# Side-chain swaps in a nanobody against neutral protease 2 homolog UREG_02006

The target was neutral protease 2 homolog UREG_02006 from Uncinocarpus reesii.

Target sequence: TRIDGNSCRGNYGQLLSRALQGCSSYAGRAAQAASNGDAQKFQEYFKTNSPQVRQSVAARFQAIVQECSSASNGKTTYLCEDRFRFCQPGLIAYTIPTQSVVANCPSYWKLPPVVNRGLEPDHGYVVVHEFTHATSIFSPGTEDHGYGYEECRRLNAQQSLSNADNYSLFAAAVSRGA

Starting nanobody, numbered sequentially along the chain: QVQLVESGGGVVQPGRSLRLSCAASGFTGEILLMGWYRQAPGKQRELVARINNILDEINYADSVKGRFTISRDNSKNTMYLQMNSLKPEDTAVYYCAALAYANKWSLREYWGQGTQVTVSS

Structure prediction before any mutation:
Amino acid sequence: TRIDGNSCRGNYGQLLSRALQGCSSYAGRAAQAASNGDAQKFQEYFKTNSPQVRQSVAARFQAIVQECSSASNGKTTYLCEDRFRFCQPGLIAYTIPTQSVVANCPSYWKLPPVVNRGLEPDHGYVVVHEFTHATSIFSPGTEDHGYGYEECRRLNAQQSLSNADNYSLFAAAVSRGA
Amino acid sequence: QVQLVESGGGVVQPGRSLRLSCAASGFTGEILLMGWYRQAPGKQRELVARINNILDEINYADSVKGRFTISRDNSKNTMYLQMNSLKPEDTAVYYCAALAYANKWSLREYWGQGTQVTVSS
């Protein structure tokens, strides 16, 4: 992703760069787990072990790995501030899929940079989540049918495949041993 | 139920004009961004023009600047694209799109079905 030089100055730029490293790690391990990992863990988050679904989920994570490490060759632009003024209380970040833009809201910076246990979001988790929406990374982009483990567990297979937080929760679970 | 309905497409000769309309209905949250996109055969969908309803900012693709004008009528919840000096390379399916709050924690992008514009002699 192309880090926006105007909004990502100083500490925000450093934190975002570390979040992109976290994103690459989360998505890389998730891609391996979706391809070759435990079927029960995959089914927990995606409600099926269809080889076609496993391959599709793995491909999305690989595309996210490529974007998180792409720098100036990336397909997206990442803003550290709310350039479009779309933020509101409770909104952590947003993606404008067809314009290949991701922007962090003030609430993003209040999240921990790194979480080592459980399924709570950190900076890299949110980057994975937002990149599932971006159609330039992988099409079709995801939607937001539910957030957090409990809501995502209630989704059916089709909803889970199209839900951003199912991907980020799976990636967190795989990387953190949850 | 959210709907975006395009109208005004057709077949015209180069140098002529068309006006596209996009009627929006069924939105329960504020519409943040509205715009026109187009897709020519074998090409990716591209932005033509957009309005940020929060900032009142308009952006155009370079290929249409000076020829196309986007506008809206707030009383009718309708967006327009006035297309002047049309060229064969403007031939495409034109889509209306909107970005709106789906709930307090998420945004959602909505699309119309498209309207065909063909510029040919």

All structures and outcomes here were computed, and none was confirmed by experiment.

## Trial 1: R108Y and E109L

Two charged residues in the binder's CDR3 loop were swapped together. R108 had formed a salt bridge with target E143, while E109 had rested against target P97 and T98 and hydrogen-bonded to T98.

In the prediction, the pair appeared highly detrimental to binding, so the starting design remained the reference, the best design so far. No reliable pose emerged from which to read new contacts. Removing two polar interactions at once may have been costly, but this trial could not divide the blame.

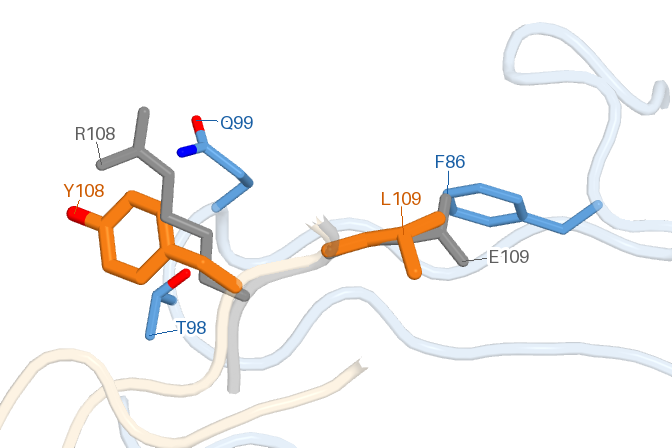
R108Y and E109L near target F86, T98 and Q99, with the old binder overlaid on the new pose, old side chains in gray, new ones in orange and target residues in blue. Throughout, dashed lines are the polar contacts of just the one model drawn; the text counts only contacts that most of the models share.

## Trial 2: K104N

K104N put a shorter, neutral amide in place of a CDR3 lysine whose backbone had hydrogen-bonded to target Q88.

Against the target, this binder showed essentially no predicted change from the reference, and the swap was not kept. N104 lay against target Y147 instead, and binder Y101 gained a hydrogen bond to Q88. Elsewhere, binder Y37 and N52 lost their bonds to target Q99 and F84, respectively. The gains and losses may have roughly cancelled.

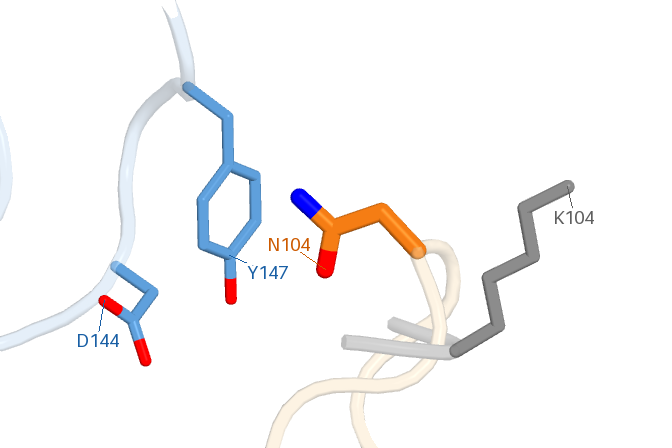
K104N beside target D144 and Y147, with the old binder overlaid on the new pose.

## Trial 3: K104L and W105R

These swaps moved a positive charge one place along CDR3. Binder K104 had bonded to target Q88 through its backbone, and W105 had touched target G90 and Y147, with a backbone hydrogen bond to the latter.

The binder was predicted to be slightly tighter and became the reference. L104 and R105 made the same contacts as their predecessors, which left the small gain unexplained. Backbone hydrogen bonds need no particular side chain, probably one reason such different residues fitted.

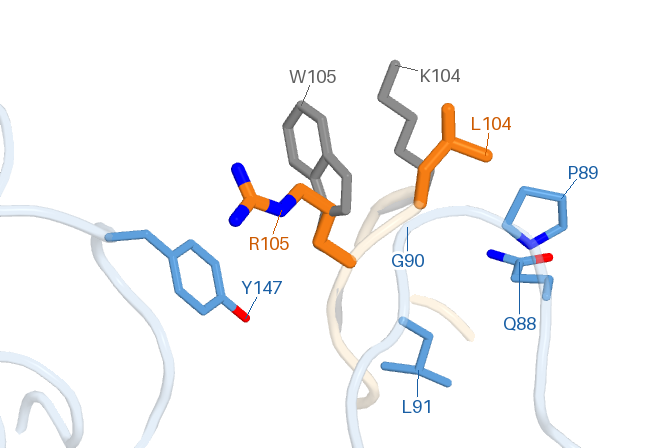
K104L and W105R with target Q88, P89, G90, L91 and Y147.

## Trial 4: G29S

G29S added a small polar side chain in the binder's CDR1, where glycine had made no lasting contact with the target.

With this swap, the computed result was a large improvement in binding, and S29 joined the reference. Serine made no lasting contact either. Binder E109 gained packing against target T98, while binder R50 and L99 lost theirs against target Q99 and I96. These shifts hardly explain so large a gain. Because glycine is unusually flexible, serine may have helped by restricting the loop's shape.

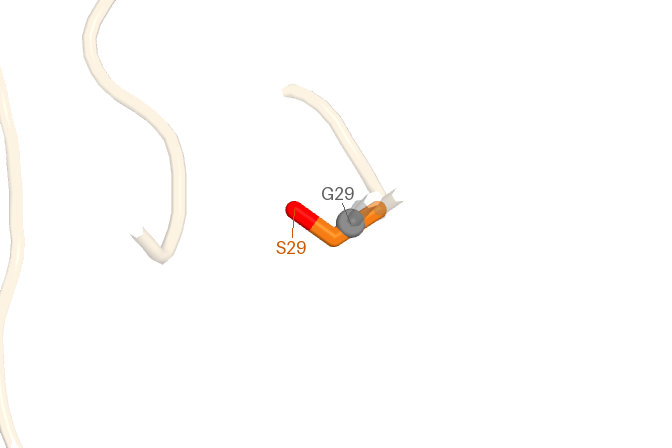
G29S, with no target residue near enough to draw.

## Trial 5: I54V

I54V trimmed one carbon from a CDR2 side chain that had packed against target R85 and F86.

The predicted verdict was a loss, and I54 stayed. Valine still reached both residues, but binder L33 lost contact with F86 and binder Y37 with target T98, despite some new packing elsewhere. Isoleucine's extra bulk may have seated the binder in a way that better suited those other contacts.

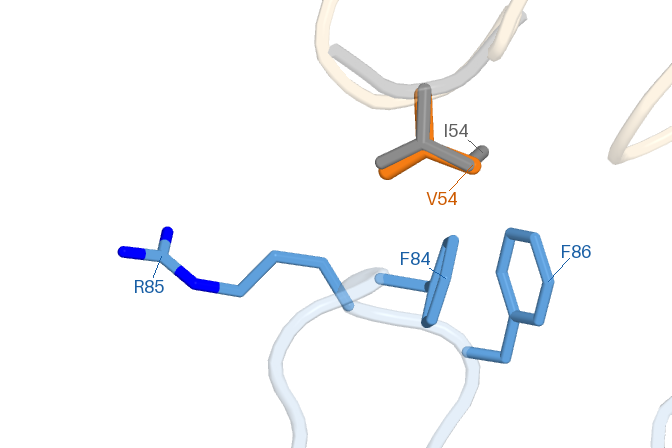
I54V next to target F84, R85 and F86.

## Trial 6: R105W

R105W restored the binder's original tryptophan. The arginine had lain against target G90 and Y147 and bonded to Y147 through its backbone.

The swap appeared inconsequential for predicted binding, so the reference kept R105. Tryptophan reproduced all those contacts, and additions such as binder L99 meeting target I96 brought no clear benefit. Both side chains are large and have flat groups that can lie against a tyrosine, which may explain their equivalence.

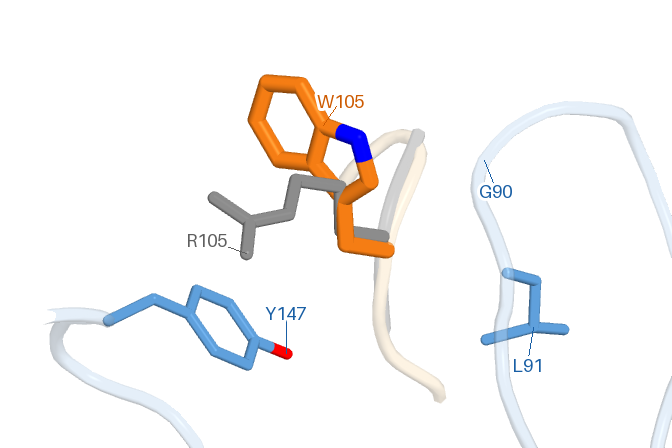
R105W with target G90, L91 and Y147.

## Trial 7: I54E

I54E introduced a negative charge where the binder's isoleucine had leaned on target R85 and F86.

The modelled result was a steep regression from the reference, and the swap was dropped. Although glutamate can pair with arginine, E54 formed no salt bridge with R85 and touched only F86. Binder N52 also lost its hydrogen bond to the backbone of target F84. The site probably favored nonpolar packing, and a carboxylate there would have shed water without gaining a partner.

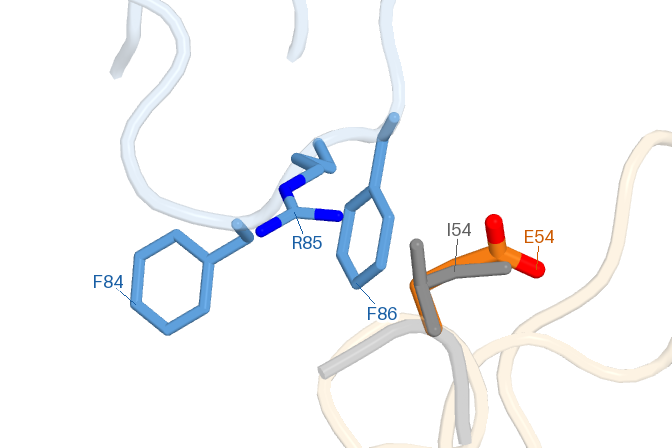
I54E beside target F84, R85 and F86.

## Trial 8: E109W

E109W placed a bulky aromatic ring in CDR3, where glutamate had contacted target P97 and T98 and hydrogen-bonded to T98.

This binder was predicted to be much looser than the reference and was set aside. W109 retained only the contact with P97. Binder Y37 and R50 both lost hydrogen bonds to target Q99, and binder L33 came away from target I96. Tryptophan could not accept a hydrogen bond as glutamate does, and its size may also have disturbed the neighboring polar contacts.

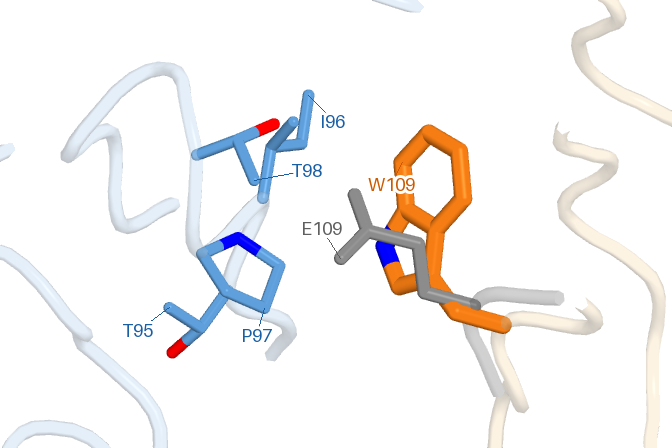
E109W along target T95, I96, P97 and T98.

## Trial 9: L104K and R105W

Both CDR3 positions returned to their starting residues, with S29 still present. Binder L104 had made a backbone bond to target Q88, while R105 had made one to target Y147 and packed against G90 and Y147.

The computed result of the double reversal was no real change in binding, and the reference stood. K104 and W105 preserved those contacts, and a few others appeared, including a backbone bond from binder I54 to target R85. The slight advantage seen in trial 3 was thus no longer evident, suggesting that the choice between these pairs mattered little.

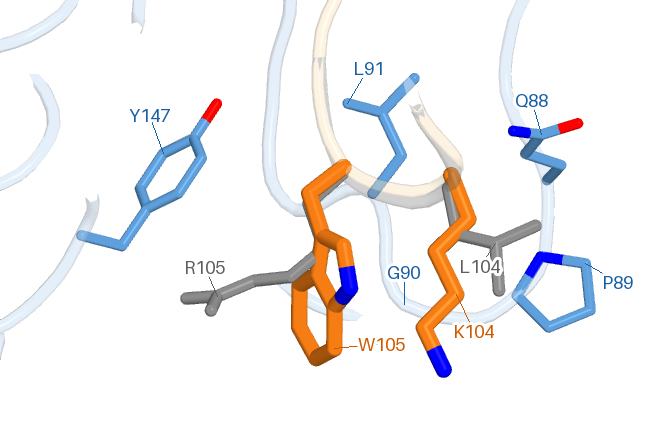
L104K and R105W near target Q88, P89, G90, L91 and Y147.

## Trial 10: E109L

E109L was now made alone, replacing the binder glutamate that had touched target P97 and T98 and hydrogen-bonded to T98.

The prediction returned a heavy loss, so E109 was retained. Leucine touched T98 without bonding to it and no longer reached P97. The backbone bond from binder L104 to target Q88 disappeared, as did the salt bridge from binder R108 to target E143. Two hydrophobic replacements of different sizes had now fared badly, pointing to a need for glutamate's polar end. This swap could have accounted for much of trial 1, leaving the effect of R108Y unknown.

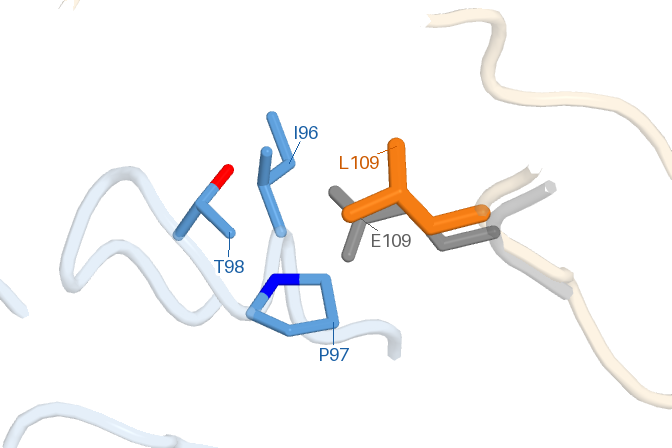
E109L with target I96, P97 and T98.

## Trial 11: E30P

E30P put proline beside S29 in the binder's CDR1, replacing a glutamate with no persistent target contact.

The swap appeared beneficial to predicted binding and was carried into the reference. P30 also lacked a persistent contact, but in CDR3, Y101 gained packing against target F86 and N103 gained a backbone hydrogen bond to target Q88. Proline restricts backbone rotation and may have steadied CDR1 and the neighboring loop, although removing the negative charge could also have contributed.

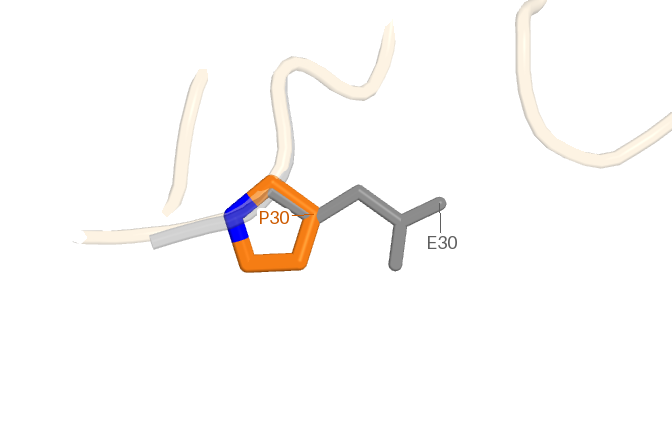
E30P, with no target residue within drawing range.

## Trial 12: N52T and Y101L

These swaps altered two binder loops around target F86. N52 in CDR2 had touched F86 and hydrogen-bonded to the backbone of target F84. Y101 in CDR3 had bonded to the backbone of F86 and packed against both F86 and target Q88.

Together they marked a severe predicted regression from the reference, and neither was kept. T52 only grazed F84, L101 touched only Q88, and binder I54 lost contact with F86. Leucine has no hydrogen-bonding side chain and threonine has less reach than asparagine, which plausibly explains the loss of both bonds to the target's backbone. Neither swap was tested alone.

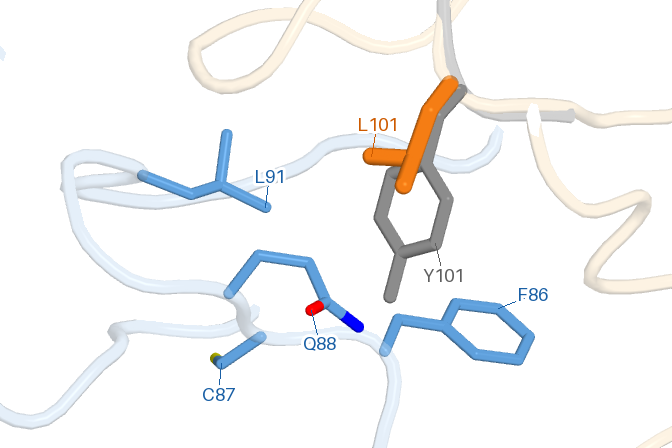
Y101L among target F86, C87, Q88 and L91.

## Trial 13: N52Y and I54V

One CDR2 side chain grew while another shrank. Binder N52 had bonded to the backbone of target F84 and touched F86, and binder I54 had rested on target R85 and F86.

The variant was computed to bind far more loosely than the reference and was discarded. Its placement on the target was too uncertain to assign contacts. I54V had already been unfavorable in an earlier reference, and tyrosine may have added crowding, though its own effect was not isolated.

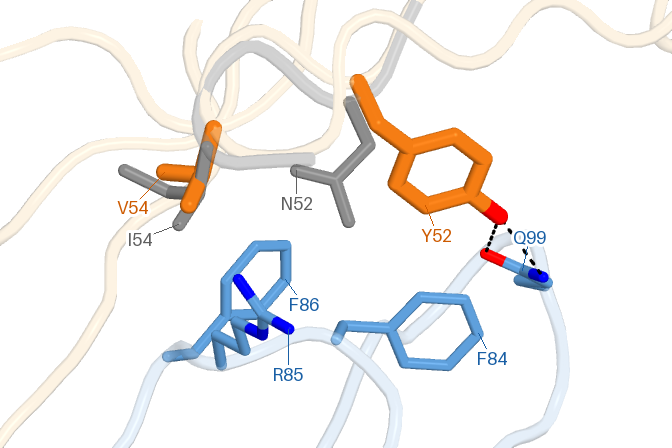
N52Y and I54V with target F84, R85, F86 and Q99.

## Trial 14: I54W

I54W put the largest side chain where the binder's isoleucine had met target R85 and F86.

On taking tryptophan, the binder suffered a large predicted loss of binding, and the reference was unchanged. No dependable pose was found, so contacts could not explain the result. The ring may have been too large: with valine and glutamate also unfavorable, the site seemed selective for both size and nonpolar character.

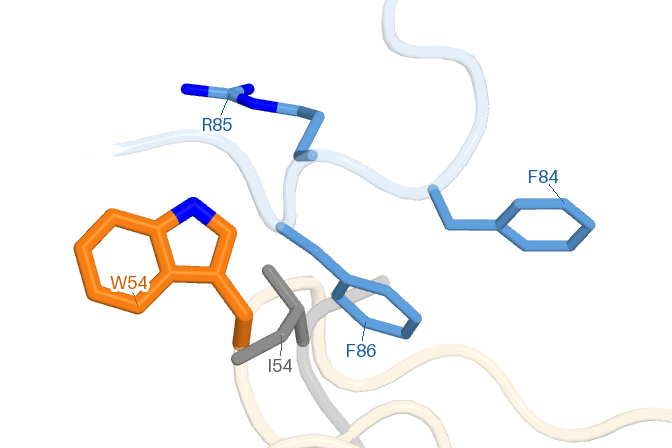
I54W near target F84, R85 and F86.

## The final design

The best design was the reference established in trial 11, carrying G29S, E30P, K104L and W105R. It was predicted to bind far better than the start, with a confidently modelled interface.

Final sequence: QVQLVESGGGVVQPGRSLRLSCAASGFTSPILLMGWYRQAPGKQRELVARINNILDEINYADSVKGRFTISRDNSKNTMYLQMNSLKPEDTAVYYCAALAYANLRSLREYWGQGTQVTVSS

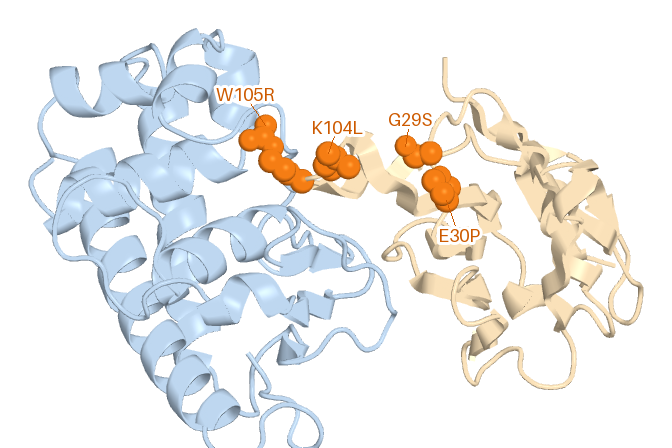
The whole final complex, with the target in pale blue, the binder in pale orange and the side chains changed from the start as orange spheres.

## What this target wants from a binder

The predictions favored a close fit around the target loop from F84 to Q88. Binder L32, L33, I54, L99 and Y101 surrounded target F86 with hydrophobic surface, while binder N52 and Y101 hydrogen-bonded to the loop's backbone. Isoleucine at 54 outperformed smaller, charged and bulkier alternatives. Keeping N52 and Y101 was also favored, though that evidence came only from paired swaps.

Around target T98 and Q99, the predictions favored polar partners: binder E109, supported by framework Y37 and R50. Hydrophobic replacements at 109 were swaps to avoid.

Binder positions 104 and 105 bonded through their backbones and tolerated the alternatives tried, although R105 also formed a salt bridge with target E151 in the final model. The clearest predicted gains came from serine at 29 and proline at 30, neither in steady contact with the target. Overall, the predictions favored preserving the binder's contacts around target F86 and T98 while giving CDR1 residues likely to limit its flexibility.